Side chain by side chain: a minibinder for ribosomal protein bS16

The target was bS16, a protein of the small subunit of the bacterial ribosome. The site ran from a loop rich in lysine and arginine, across strands bearing aromatic side chains, to a helix near the end of the chain.

Target sequence: MVVIRLARGGAKKRPFFNIVATDSRNRRDGRFIERVGYYNPIAPEGTGLSVNAERLAYWTGVGAQLSPTVARLVKKVA

The binder was a 76-residue minibinder that met this surface with its first and third helices.

Starting sequence: NSEEEEESEEEDREFTYKEERILDGMVEGVSTDKLIELYKKMTPDQKWDTRNAAKIIKDIDPALYEEFMRKVEALQ

All structures and effects on binding described here were computed, not measured. Each design was compared with the reference, meaning the best design up to that point, beginning with the starting sequence.

The first design changed D to I at position 59, in the binder's third helix. The aspartate had sat near the like-charged target E45 and made a backbone hydrogen bond to target K76. This design ranked higher and became the reference. I59 rested against target Y39 and L73, although binder E20 lost touch with target R5. A nonpolar side chain probably suited the tyrosine ring and leucine better than an acid did.

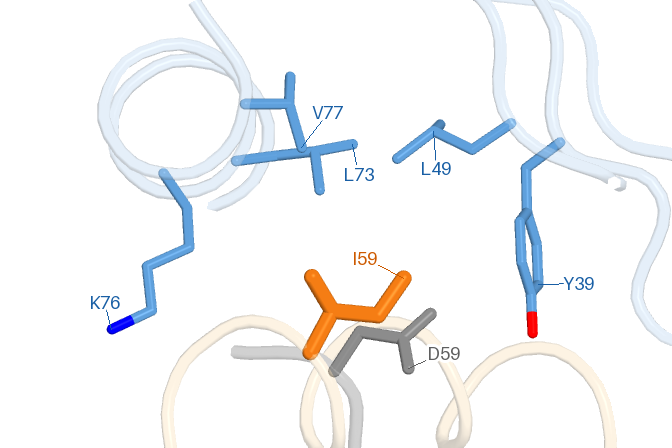
D to I at position 59, with the old side chain in gray, the new one in orange, and target residues including Y39, L73 and K76 in blue. These views use one predicted model apiece and draw its polar contacts as dashes; some don't hold up in repeat predictions, and the text doesn't count them.

Two substitutions in the first helix came next: E to W at position 10 and D to M at position 24. E10 had no lasting contact with the target, while D24 lay against target P68 and hydrogen-bonded to both the backbone and side chain of target T69. The pair ranked far lower, and the binder could not be placed reliably on the target. Methionine cannot reproduce the hydrogen bonds of an aspartate side chain, a plausible cause, though this design did not separate the two changes.

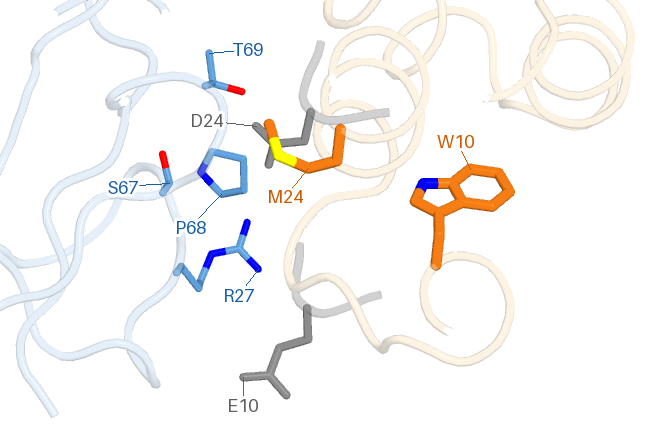
D to M at position 24 and E to W at position 10, with target S67, P68 and T69.

Another design changed E to M at position 19, where the first helix only grazed target R8 and F17. It outperformed the reference in silico and was carried forward. M19 settled against target L6 and F17, suggesting that a flexible hydrophobic chain fitted this patch better than a carboxylate. Along the same helix, binder E11 gained a salt bridge to target K12, and binder R13 reached target G30 and the backbone of R28.

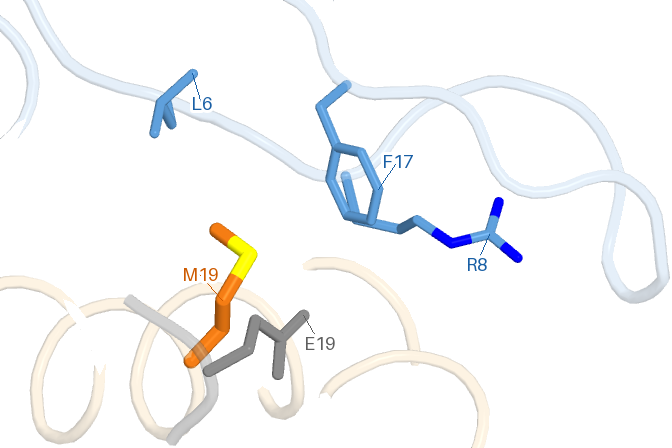
E to M at position 19, with target L6, R8 and F17.

In the third helix, D to S at position 49 replaced a residue that formed a salt bridge with target R8. The design ranked lower. Serine still hydrogen-bonded to that arginine, but a neutral hydroxyl was probably a poorer partner than an opposite charge. Contacts from binder V27 to target T69 and from binder I59 to target Y39 also disappeared.

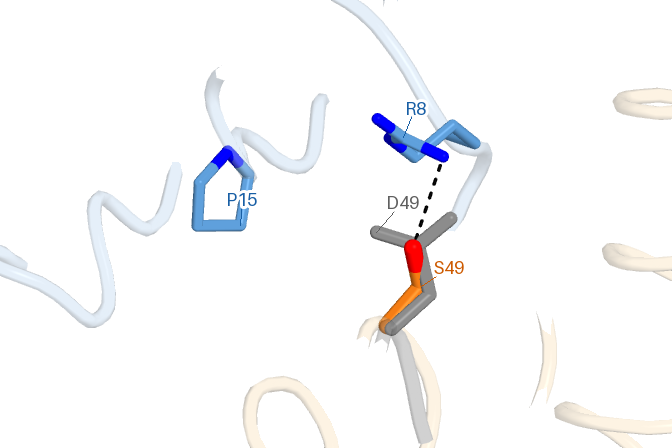
D to S at position 49, with target R8 and P15.

The next design combined A to F at position 53 with K to Y at position 55, both in the third helix. A53 had touched target F17, while K55 lay along target Y39 and hydrogen-bonded to the backbone of target P41. Together they underperformed by a wide margin in silico. F53 reached target P15, F16, F17 and P41, but Y55 only brushed target Y39 and E45, and the first helix traded several contacts for others. The added bulk may have disturbed the fit, or the lysine's interactions may have been missed.

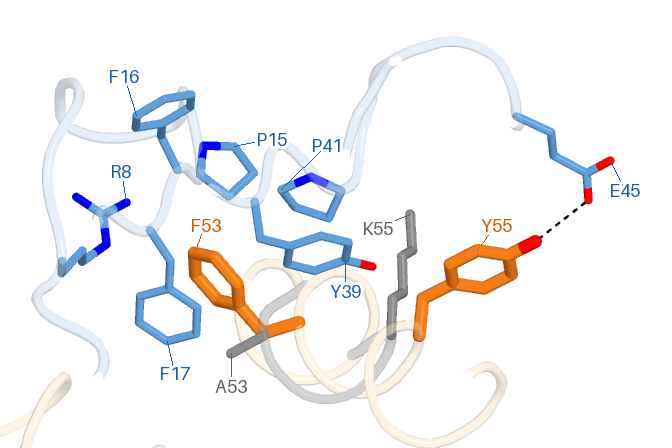
A to F at position 53 and K to Y at position 55, with target P15, F17, Y39 and P41.

D to I at position 49 was then paired with A to W at position 53, replacing the partners of target R8 and F17, respectively. This design ranked far below the reference. The binder shifted, with I49 against target K13 and P15 and W53 against target F17, while binder D12 took up a salt bridge to target R8. Losing the acid and fitting a large ring into an alanine's space could each have contributed.

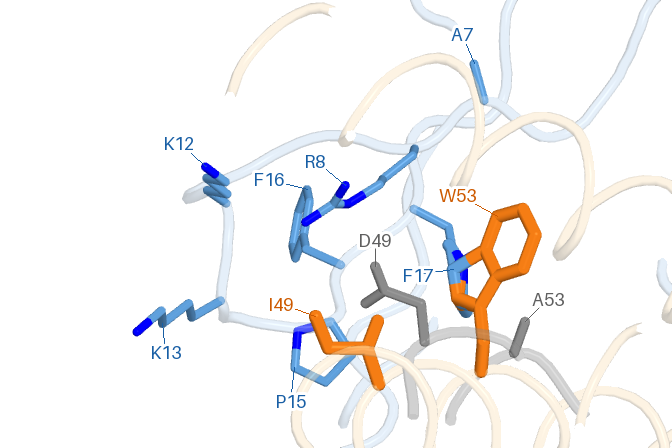
D to I at position 49 and A to W at position 53, with target R8, K13, P15 and F17.

A single substitution, D to I at position 24, revisited the residue that touched target P68 and hydrogen-bonded to target T69. It ranked far lower, and no dependable bound arrangement emerged. This time the effect belonged to position 24 alone. Aspartate is well suited to accepting hydrogen bonds at the start of a helix, where target T69 sits, and neither an isoleucine nor a methionine side chain can do so. That likely explained both results.

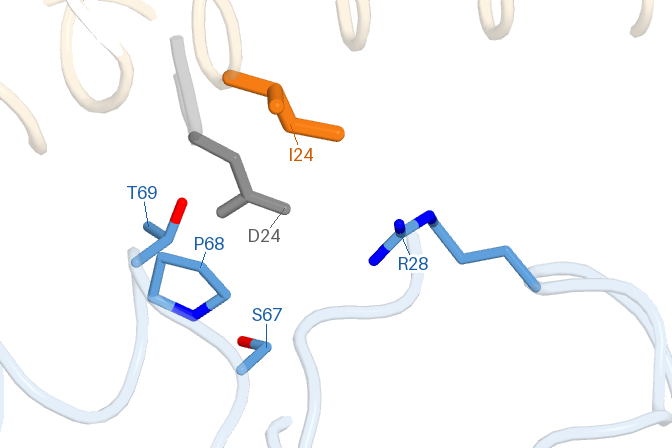
D to I at position 24, with target R28, S67, P68 and T69.

The following design carried D to Y at position 49 and I to D at position 60. D49 had paired with target R8, and I60, late in the third helix, had leaned on target R72 and L73. The combination underperformed heavily in silico, leaving the binder's placement uncertain. It removed a charge pair and put an acid beside a leucine, and either change might have been costly.

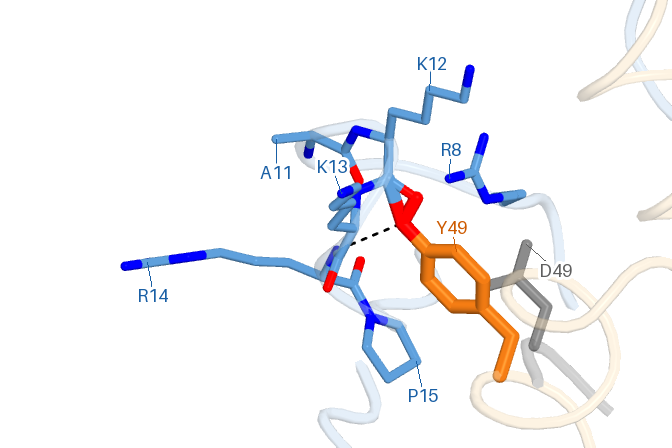
D to Y at position 49, with target R8, K13 and P15.

Back in the first helix, R to L at position 13 came with F to M at position 15. R13 had touched target D29 and G30 and hydrogen-bonded to the target backbone at R28 and D29; F15 had touched target R8 and F17. The design ranked about level with the reference and was not kept. L13 still met target D29 and G30, M15 retained target R8, and binder M19 gained target A7. The arginine's hydrogen bonds seemed dispensable, unless the other changes offset their loss.

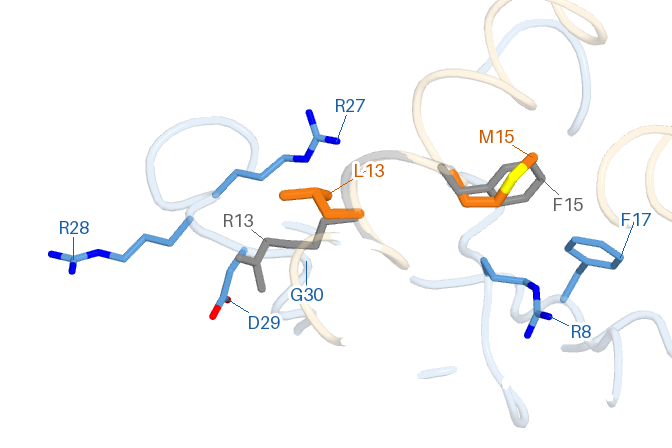
R to L at position 13 and F to M at position 15, with target R8, F17, D29 and G30.

I to D at position 59 put the starting residue back where isoleucine had been touching target Y39 and L73. It ranked lower. The aspartate made only glancing contact with target Y39 and K76, and binder F15, M19 and V27 each lost a contact. Seen from both directions, this position appeared to reward nonpolar packing.

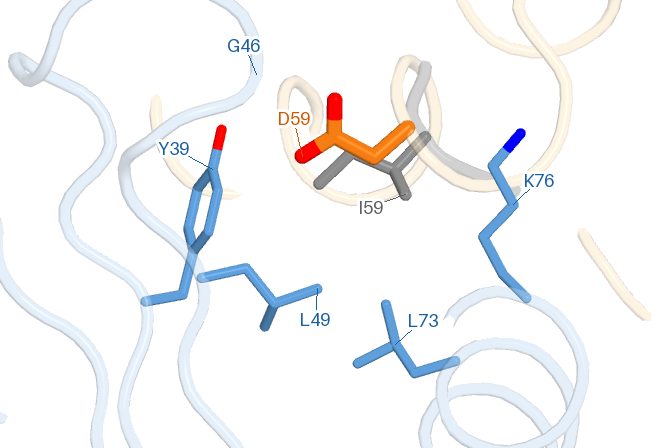
I to D at position 59, with target Y39, L73 and K76.

Next came E to L at position 7, in the binder's opening loop, with W to Y at position 48, in its third helix. E7 had no consistent partner, and W48 had rested on target K13 and P15. The design ranked higher, and both substitutions entered the reference. L7 lay against target R8 and K12, while Y48 kept only target P15. Binder E4 gained a salt bridge to target R14 and binder E5 a backbone-to-backbone hydrogen bond with target K12, which lost its salt bridge to binder E11. Leucine may have helped seat the acidic loop against the basic one, but neither substitution was tested alone.

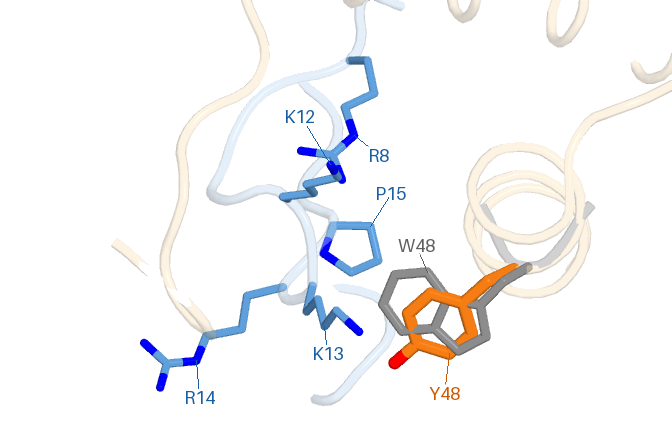
W to Y at position 48, with target K13, R14 and P15.

I to R at position 56 altered a third-helix residue nestled among target L6, Y39 and L73. The result ranked far lower, with no trustworthy model of the complex. Those neighbours formed a hydrophobic pocket, which probably could not accommodate a long, charged side chain.

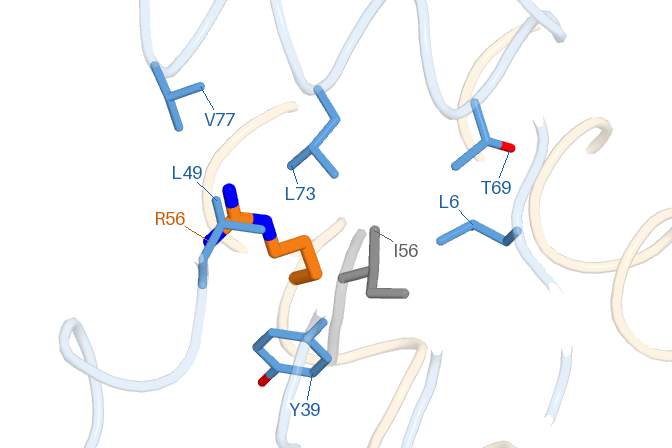
I to R at position 56, laid onto the earlier design's pose, with target L6, Y39 and L73.

In the first helix, L to Q at position 23 changed a residue that pressed against target T69 and hydrogen-bonded to it through the binder backbone. This design fell far below the reference, and its position on the target was unresolved. Glutamine has the same backbone, so the likely cost was putting a polar amide where leucine had supplied nonpolar packing.

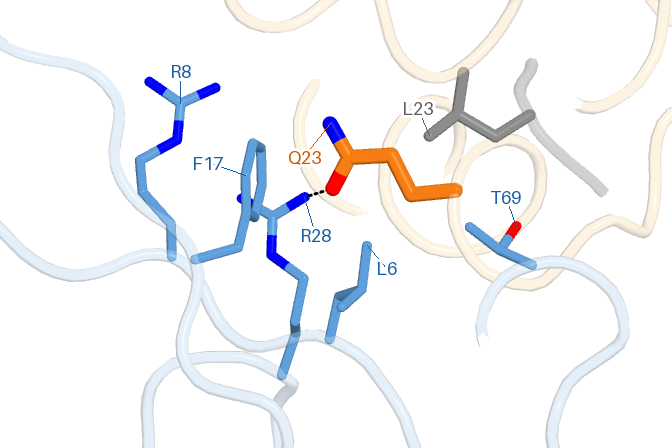
L to Q at position 23, with target L6, F17 and T69.

D to K at position 12 reversed the charge of a first-helix residue that only skimmed target R8. It outperformed the reference in silico and took its place. Binder K12 lay against target R8 and G9. Simple charge matching did not explain this, since the lysine sat beside an arginine. Its longer chain may have offered packing that aspartate was too short to provide.

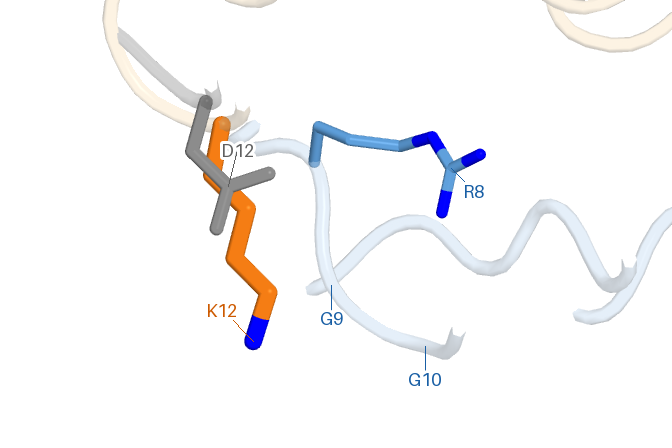
D to K at position 12, with target R8, G9 and G10.

F to Y at position 15 added a hydroxyl to the binder ring that touched target R8 and F17. The design ranked lower. Y15 kept target R8 but not F17, which binder D49 now touched, and binder K12 lost target G9. The hydroxyl may have been awkward to accommodate. Losing target F17 seemed an incomplete explanation, because the earlier design with methionine here had also lost it and held its rank.

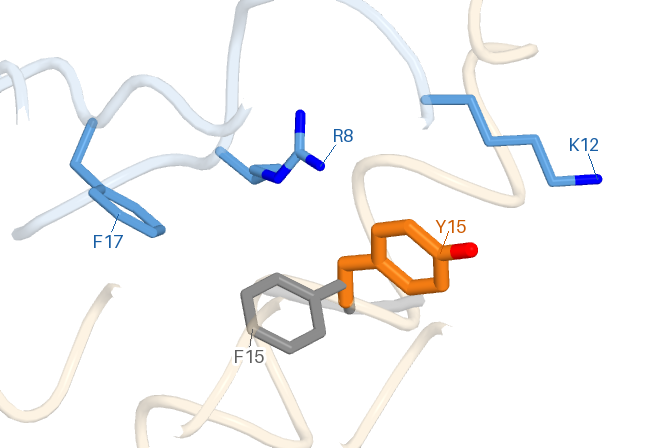
F to Y at position 15, with target R8, K12 and F17.

L to I at position 38 was combined with N to M at position 52. L38, in the second helix, had no regular contact with the target, and N52, in the third, touched target P15 and P41. The ranking was essentially unchanged, so the reference stood. I38 stayed out of the interface, while M52 kept the asparagine's partners and added target F17. Binder D49 gained target P15 and binder F15 lost target F17, so the gains and losses may have balanced.

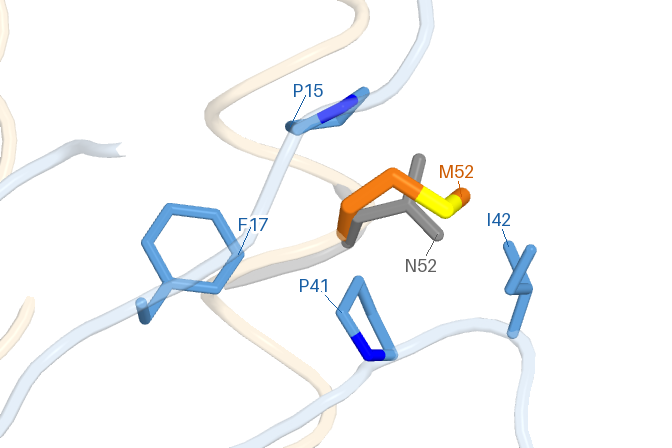
N to M at position 52, with target P15, F17 and P41.

The best design overall was therefore the one that introduced D to K at position 12. It also carried E to L at position 7, E to M at position 19, W to Y at position 48 and D to I at position 59. It ranked far higher than the start, and its interface was predicted with confidence.

Final sequence: NSEEEELSEEEKREFTYKMERILDGMVEGVSTDKLIELYKKMTPDQKYDTRNAAKIIKIIDPALYEEFMRKVEALQ

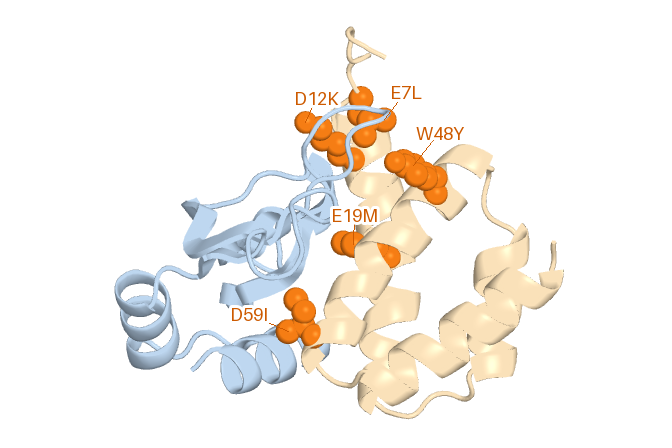
The whole final complex, with the target in pale blue, the binder in pale orange, and side chains that differ from the start as orange spheres.

Against this face of bS16, the predictions favored a hydrophobic centre: binder M19 on target L6 and F17, binder L23 on target T69, and binder I56 and I59 on target Y39 and L73. They also favored two well-placed binder acids, D24 for hydrogen bonds to target T69 and D49 for a salt bridge to target R8. Near that arginine, lysine was preferred to aspartate at binder position 12, and phenylalanine to tyrosine at position 15. Binder L7 and Y48 were favored as a pair, with the nearby E4 and E5 engaging the target's basic loop.

The predictions argued against charged or polar side chains at binder positions 19, 23, 56 and 59, and against giving up the aspartate at 24 or 49. Large rings at 53, tyrosine at 55 and an acid at 60 also looked worth avoiding, though each was seen only alongside another substitution. Binder positions 13 and 52 appeared more forgiving, with the same caveat.